The target is a HypC/HybG/HupF family hydrogenase formation chaperone from Thermus.

Target sequence: MCLAIPGRIVELLDENDHFAVVEVAGVRRKINVDLLKQEGVRPGDWVLIHVGFAMSKVSEEQAQAQLRLLAMLDEEAQAVEEVQGYRFD

Starting nanobody, numbered sequentially along the chain: QVQLQESGGGLVQAGGSLRLSCAASGSVSSDYAMTWYRQAPGKQREWVATMLTESLIFYASSVEGRFTLSRDNAKNTVYLQMNSLKPEDTAVYYCNLFQDDDDYWGQGTQVTVSS

Backbone model:
């Protein structure tokens, strides 16, 4: 199962509402919102992002839970790498 | 930089078929999302279909069941097979490639469906 990245809509871009700017962990990125066209998106909405596309709207509580899960998985990956003695350039 | 070349547009009678191609060249990654849009005169550009990956494909309700996306990775080309065409499908069709937090647009190809 692929984990989606939560982001918060900051603004809609003026290309016929196909794109938006989201904030992901303090970094702003352009994403496509076409898959949510029927629902619509507004600044302040939280979305789950996959391959640069907003896949679904979620509550702030769900987004924060997903962010905590991703942070936990990243921390586990680092611990496994240290135990296994992996080196990276 | 990425360059997109659309082709395959033309005039067709209602009920007919056309296949549009969008060929990508330049600094194209091995994985890219490709979207088709269309715009009729005096209307906003409308989302038609998106291929996020070869196995994750989405269509607008107005074209679902009639239009099919496919991809030839060796040629970096995405195809839009359009069947059972209707006069309301008349528009300029644009492909858009999204990679690395940015998008690239083709020049558009005209599709005209006569009744």
């Amino acid at each position: 199962m692929c984990l989606a990245i939560p982001g918060r809509i900051v603004e809609l871009l003026d290309e016929n509402d196909h794109f938006a700017v989201v904030e992901v962990a303090g970094v702003r990125r352009k994403i496509n919102v076409d898959l949510l066209k029927q629902e619509g998106v507004r600044p302040g909405d939280w979305v789950l992002i996959h391959v640069g596309f907003a896949m679904s709207k979620v509550s702030e509580e769900q987004a924060q839970a997903q962010l905590r899960l991703l942070a936990m998985l990243d921390e586990e990956a680092q611990a496994v790498e240290e135990v296994q003695g992996y080196r990276f350039d | 930089q990425v360059q997109l070349q659309e082709s395959g547009g033309g005039l067709v009678q209602a009920g007919g078929s056309l296949r549009l191609s969008c060929a990508a060249s330049g600094s194209v990654s091995s994985d890219y999302a490709m979207t088709w849009y269309r715009q009729a005169p005096g209307k906003q550009r409308e989302w038609v279909a998106t291929m996020l990956t070869e196995s994750l494909i989405f269509y607008a309700s107005s074209v679902e069941g009639r239009f099919t996306l496919s991809r030839d990775n060796a040629k970096n080309t995405v195809y839009l097979q359009m069947n059972s065409l209707k006069p309301e499908d008349t528009a300029v069709y644009y492909c858009n490639l999204f990679q690395d937090d940015d998008d690239y647009w083709g020049q558009g190809t005209q599709v005209t469906v006569s009744s």

All structures and outcomes described here are computed predictions, and none has been measured.

What does p.Leu56Ser do in the binder's CDR2, where the leucine only grazes the target's His50? The calculation sees essentially no difference, so the parent sequence, meaning the best design so far, stays as it is. Ser56 makes no lasting contact with the target. The leucine probably contributes too little for its loss to matter.

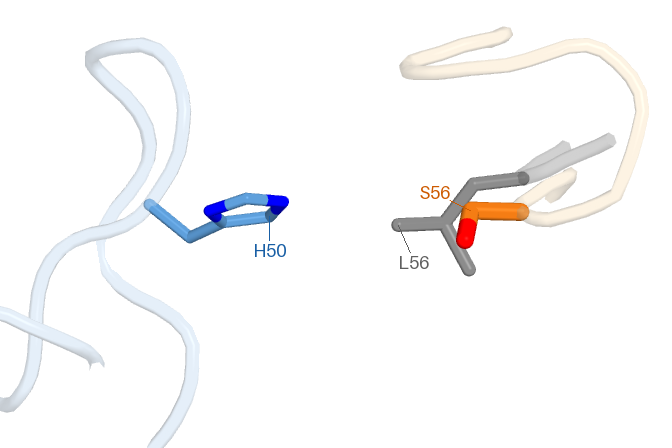
The mutation p.Leu56Ser beside target His50, with the old side chain in gray, the new one in orange and the target in blue. Dashes in these pictures mark polar contacts in a single prediction; the description keeps to bonds found in a majority of the models.

How does p.Phe98Tyr fare in CDR3, where the phenylalanine rests against the target's Phe19, Lys30, Gly52 and Phe53? It is expected to hurt. The mutant cannot be placed reliably on the target, so its contacts are unknown. Tyrosine adds only a hydroxyl, which may be crowded here or buried without a hydrogen-bond partner.

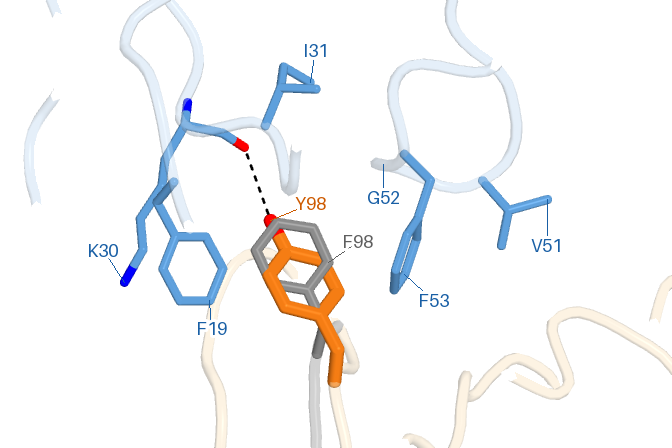
The mutation p.Phe98Tyr among target Phe19, Lys30, Gly52 and Phe53.

What happens when p.Leu56His is paired with p.Phe98Ile, changing both the light touch on target His50 and the ring between target Phe19 and Phe53? The pair is disfavored by the calculation, and its binding mode is uncertain. Since binder position 56 tolerates serine, suspicion falls on the isoleucine, which is shorter than phenylalanine and branched. This mutant cannot separate the two effects, however.

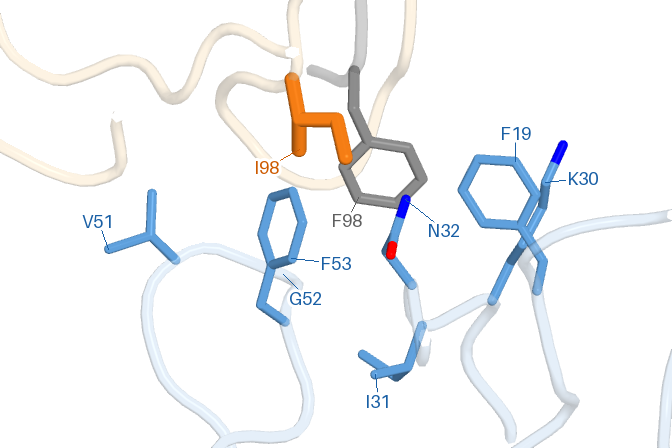
The mutation p.Phe98Ile with target Phe19, Lys30, Gly52 and Phe53.

What about p.Phe98Gly, which removes the side chain lying against target Phe19, Lys30, Gly52 and Phe53? This is expected to hurt, and the model settles on no dependable arrangement. Glycine presumably leaves a gap and loosens the loop. Taken with the tyrosine result, it suggests that the site needs filling and is particular about what fills it.

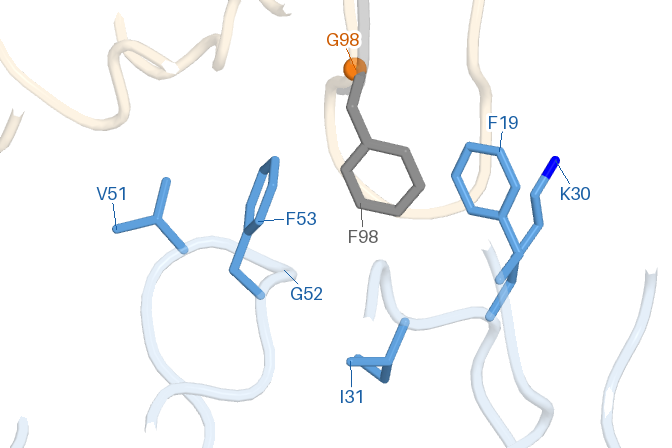
The mutation p.Phe98Gly near target Phe19, Lys30, Gly52 and Phe53.

What is the effect of p.Leu52Glu, at a CDR2 leucine that nestles against the target's Phe53 and Met55? The calculation strongly disfavors it and finds no convincing complex. Both target residues are hydrophobic, and a carboxylate pressed against them would give up its surrounding water with no opposite charge to compensate. That is the likely cost.

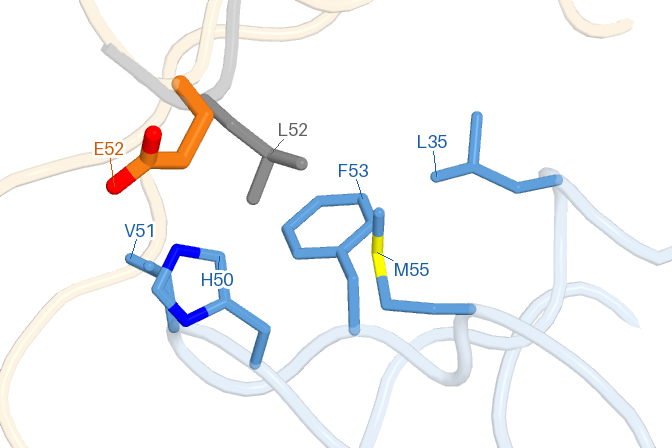
The mutation p.Leu52Glu, laid onto the parent's pose, near target Phe53 and Met55.

How does the interface respond to p.Thr50Val, where the CDR2 threonine touches target Phe53? The prediction is about even, and the parent sequence is retained. Val50 still touches that ring, although the binder's Phe98 loses its own contact with it. Valine has nearly the shape of threonine, with a methyl in place of the hydroxyl, so the hydroxyl appears dispensable.

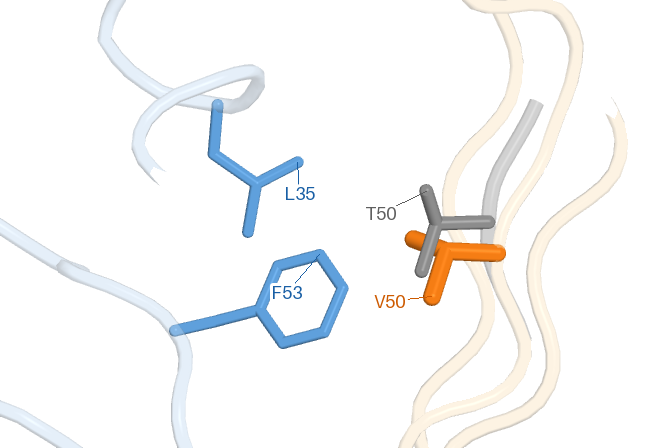
The mutation p.Thr50Val beside target Leu35 and Phe53.

What follows from combining p.Thr50Asp with p.Phe58Ile, in CDR2 residues that contact target Phe53 and target Leu35 and Met55, respectively? Together they are expected to hurt badly, and no trustworthy pose emerges. One mutation brings a charge to a hydrophobic surface while the other takes a broad ring away from it. Either could be responsible.

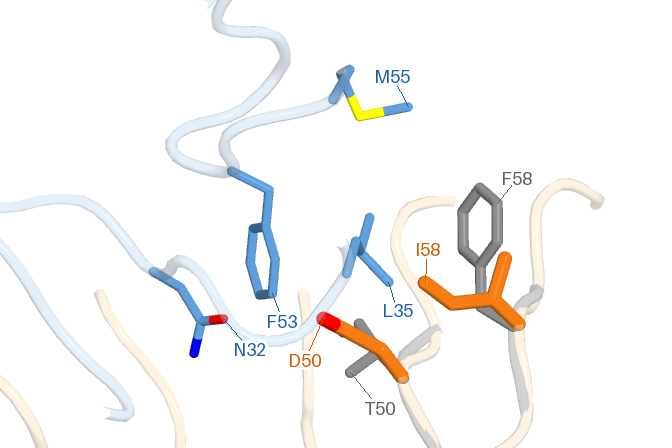
The mutations p.Thr50Asp and p.Phe58Ile, laid onto the parent's pose, with target Asn32, Leu35, Phe53 and Met55.

Where does p.Leu52Asp lead, with a shorter acid replacing the leucine against target Phe53 and Met55? It is heavily disfavored by the calculation, and the binder's placement is unresolved. Aspartate is close to leucine in outline, yet it fares as poorly as glutamate. The negative charge therefore looks more to blame than the length of the side chain.

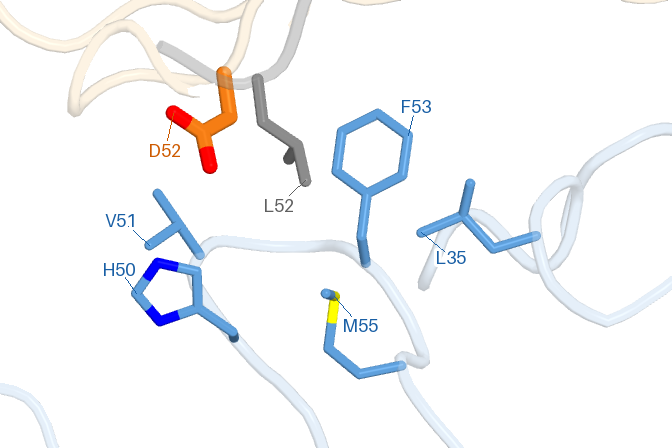
The mutation p.Leu52Asp near target Phe53 and Met55.

What does p.Phe58Ile do alone, in place of the ring that covers target Leu35 and Met55? It is expected to hurt, though less than it does alongside p.Thr50Asp. Again there is no reliable pose. Isoleucine is hydrophobic but may lack the reach and flat face of a ring. The larger loss in the earlier pair suggests that an aspartate at binder position 50 carries its own penalty.

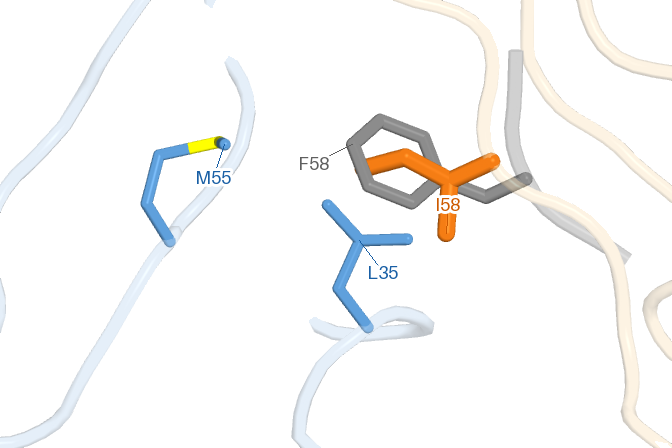
The mutation p.Phe58Ile beside target Leu35 and Met55.

How does p.Leu52Asp behave together with p.Asp103Glu? The leucine contacts target Phe53 and Met55, while the CDR3 aspartate lies on target Phe19 and forms a salt bridge with target Lys30. The calculation strongly disfavors this mutant and cannot position it with confidence. Because p.Leu52Asp alone is enough for a large loss, the result says little about the glutamate.

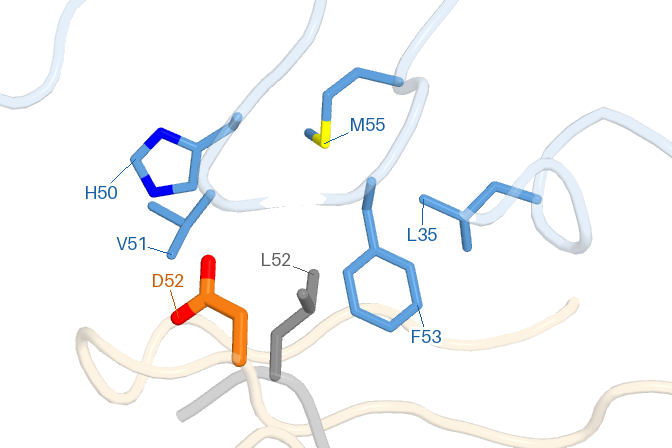
The mutation p.Leu52Asp with target Leu35, Phe53 and Met55.

What comes of p.Asn96Phe with p.Asp103Leu in CDR3, where the asparagine brushes target Phe19 and the aspartate touches that ring and pairs with target Lys30? The combination is expected to hurt a great deal, and the modelled complex is too uncertain to read. Leucine cannot form the salt bridge, and a bulky ring at binder position 96 may crowd the base of the loop. Their separate shares are unknown.

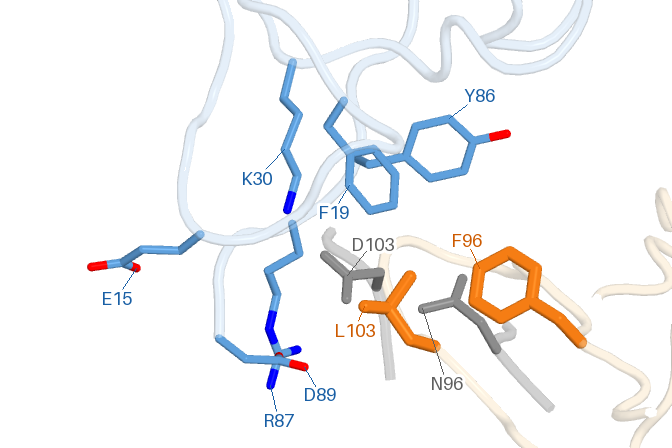
The mutations p.Asn96Phe and p.Asp103Leu near target Glu15, Phe19 and Lys30.

And what of p.Phe58Tyr with p.Asp103Glu, changing the ring on target Leu35 and Met55 and the acid at target Phe19 and Lys30? This mutant is favored by the calculation and becomes the parent sequence. Tyr58 stays on target Leu35, though not on Met55 in this model, and Glu103 keeps both the packing and the salt bridge. The binder's Phe98 also gains contacts with target Ile31 and Asn32. The longer acid may let CDR3 settle more closely, but neither mutation can be credited from this pair alone.

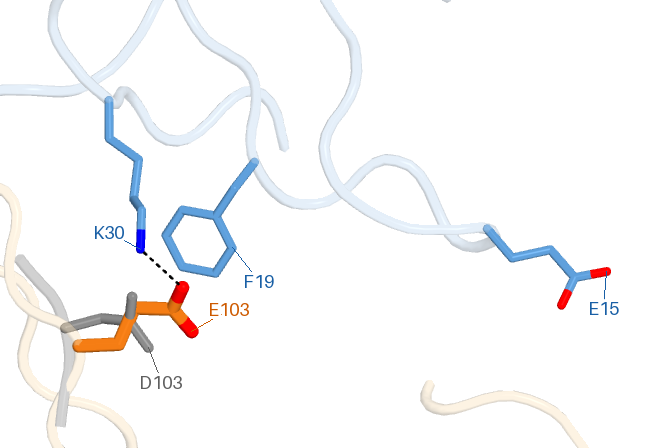
The mutation p.Asp103Glu with target Glu15, Phe19 and Lys30.

What does p.Ser30Gly do in CDR1, where the serine has no stable contact with the target? It is expected to help and joins the parent sequence. Gly30 makes no lasting contact either, but the binder's Asp101 gains a hydrogen bond to the backbone of target Lys30. Any benefit seems indirect. Glycine allows backbone angles that serine disfavors, which may let the neighboring loops adjust.

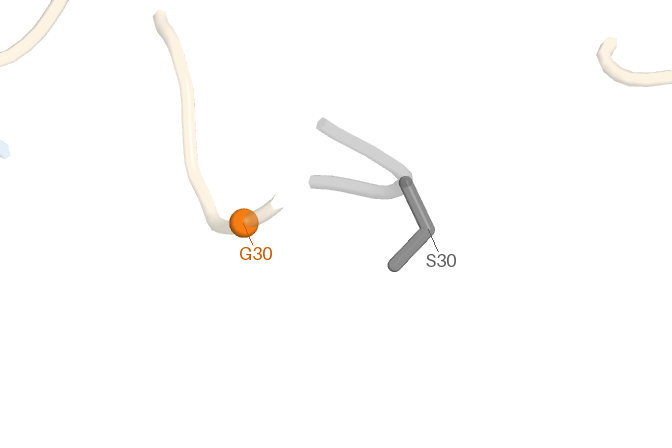
The mutation p.Ser30Gly, with the old binder laid onto the new pose and no target residue close enough to draw.

How do p.Phe98Leu and p.Asp101Tyr fare together in CDR3? The phenylalanine now touches target Phe19, Lys30, Ile31, Asn32 and Gly52, and the aspartate lies along target Arg29 and Lys30, with a salt bridge to the first and a hydrogen bond to the backbone of the second. The calculation disfavors the pair. Leu98 reaches only target Gly52 and Phe53, while Tyr101 rests on target Arg29, Ile31 and Gly52 without either polar bond. The new packing apparently cannot replace what the two old residues supply.

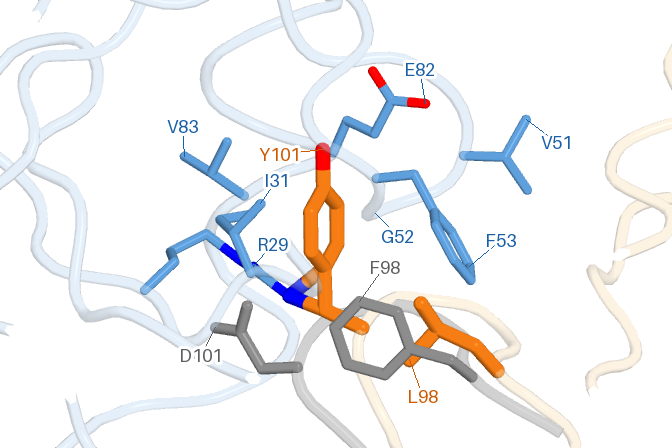
The mutations p.Phe98Leu and p.Asp101Tyr, with the old binder laid onto the new pose, near target Arg29, Ile31, Gly52 and Phe53.

What results from p.Tyr32Arg with p.Tyr58Glu, when the CDR1 tyrosine skims target Val51 and the CDR2 tyrosine, in the current parent, covers target Leu35 and Met55? These mutations are expected to hurt. Arg32 finds no steady partner, and Glu58 touches only target Leu35. Elsewhere, binder Glu103 gains packing on target Lys30 while binder Asp101 loses its packing on target Arg29. An acid on the hydrophobic patch is a plausible cause, although the arginine may contribute.

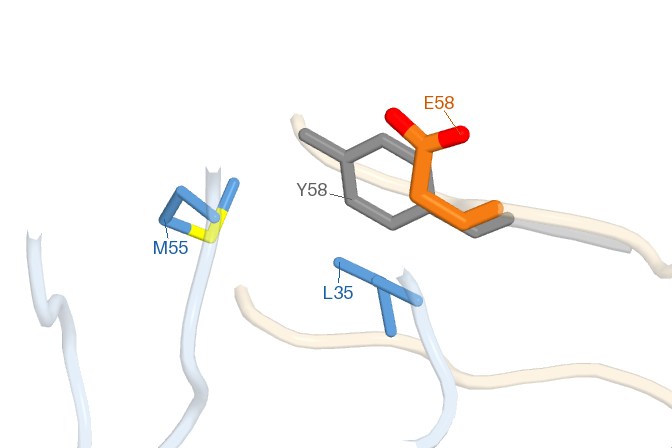
The mutation p.Tyr58Glu beside target Leu35 and Met55.

What happens with p.Tyr58Phe, which returns the ring on target Leu35 and Met55 to its original form? The calculation has no clear preference, so the parent sequence keeps tyrosine. Phe58 contacts the same two residues, implying that the ring matters more than the hydroxyl. This also points to p.Asp103Glu as the likelier source of the earlier paired gain, though the parent has since acquired Gly30.

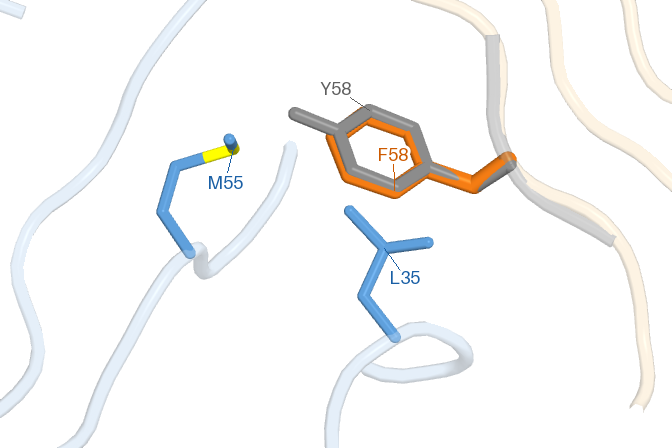
The mutation p.Tyr58Phe beside target Leu35 and Met55.

What is the effect of p.Ala33Gly, at a CDR1 alanine that sits against target Phe53? The calculation favors it, and it is carried into the parent sequence. Gly33 only lightly touches target Val51 and Phe53, but binder Asp31 now packs against Val51 and binder Phe98 regains contact with Phe53. Removing a methyl group may give these neighbors the room or flexibility to fit better.

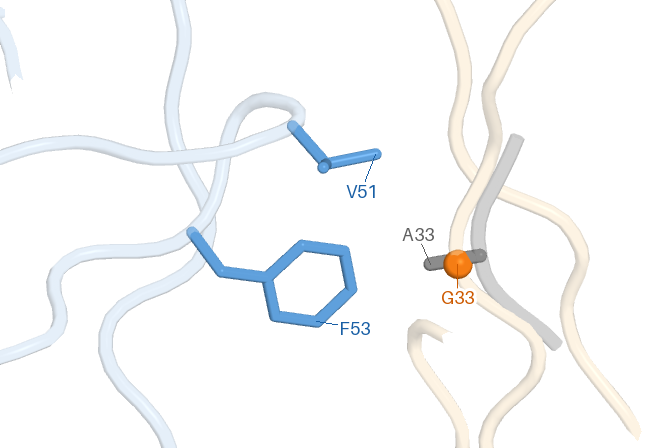
The mutation p.Ala33Gly beside target Val51 and Phe53.

How does p.Asp31Ile combine with p.Phe98Met, where the CDR1 aspartate touches target Val51 and the phenylalanine spans target Phe19, Lys30, Ile31, Asn32, Gly52 and Phe53? The mutant is expected to hurt. Ile31 of the binder has no persistent contact, and Met98 keeps only target Phe19 and Lys30. Binder Asp101 also loses its packing and backbone hydrogen bond at target Lys30. Binder Leu52, Glu103 and Trp105 gain contacts with target Val51, Lys30 and Phe19, respectively, but these seem not to compensate. Losing the ring is a likely cause, although the two mutations are not tested separately.

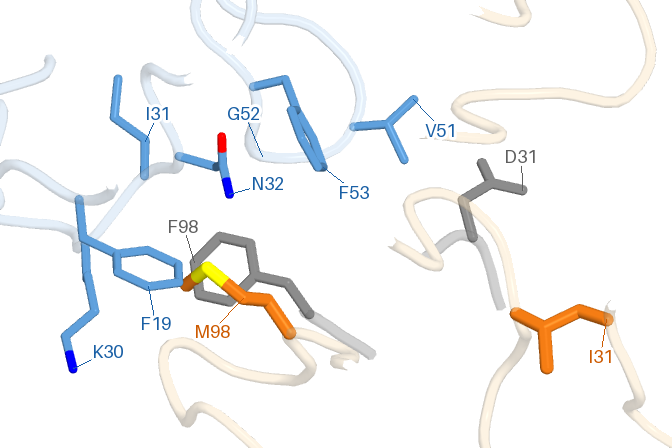
The mutations p.Asp31Ile and p.Phe98Met with target Phe19, Lys30, Val51, Gly52 and Phe53.

The best design carries p.Ser30Gly, p.Ala33Gly, p.Phe58Tyr and p.Asp103Glu. The calculation strongly favors it over the starting nanobody, with moderate confidence in its interface.

Final sequence: QVQLQESGGGLVQAGGSLRLSCAASGSVSGDYGMTWYRQAPGKQREWVATMLTESLIYYASSVEGRFTLSRDNAKNTVYLQMNSLKPEDTAVYYCNLFQDDDEYWGQGTQVTVSS

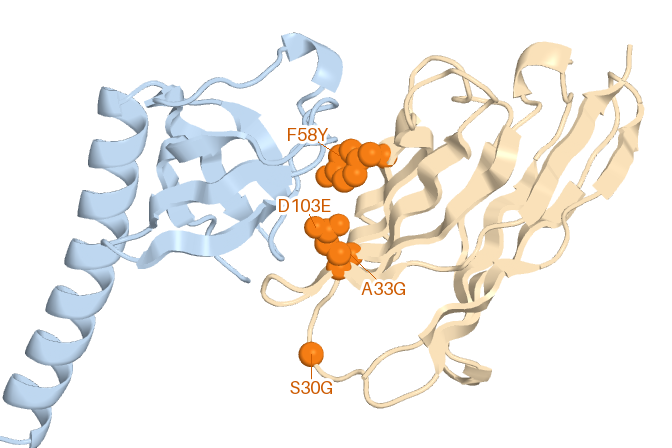
The final complex, with the target in pale blue, the binder in pale orange and the side chains that differ from the start as orange spheres.

Against this target, the predictions favor a binder that covers the hydrophobic surface formed by the target's Leu35, Phe53 and Met55. That means leucine at binder position 52, threonine or valine at 50, and phenylalanine or tyrosine at 58. They also favor phenylalanine at binder position 98, reaching from target Phe19 to Phe53. Every mutant that replaces it is disfavored, although only tyrosine and glycine are tried alone.

Acids suit the target's basic residues. In the final model, binder Asp100 and Asp101 pair with target Arg29, and binder Glu103 pairs with target Lys30. In CDR1, the calculation prefers glycine at positions 30 and 33, probably because it helps other residues fit, while CDR2 position 56 can be leucine or serine. The binder's framework contributes too, though no mutant tests it: Tyr37 hydrogen-bonds to target Asn32 and Asp34, Trp47 rests on target Asp34 and Leu35, Gln44 touches target Asn16, and Arg45 forms a salt bridge with target Asp14.

The predictions argue most clearly against an acid at binder position 52 and against giving up the rings at 58 and 98. Evidence from paired mutations also cautions against acids at 50 and 58, and against trading the acids at 101 and 103 for uncharged, bulky side chains.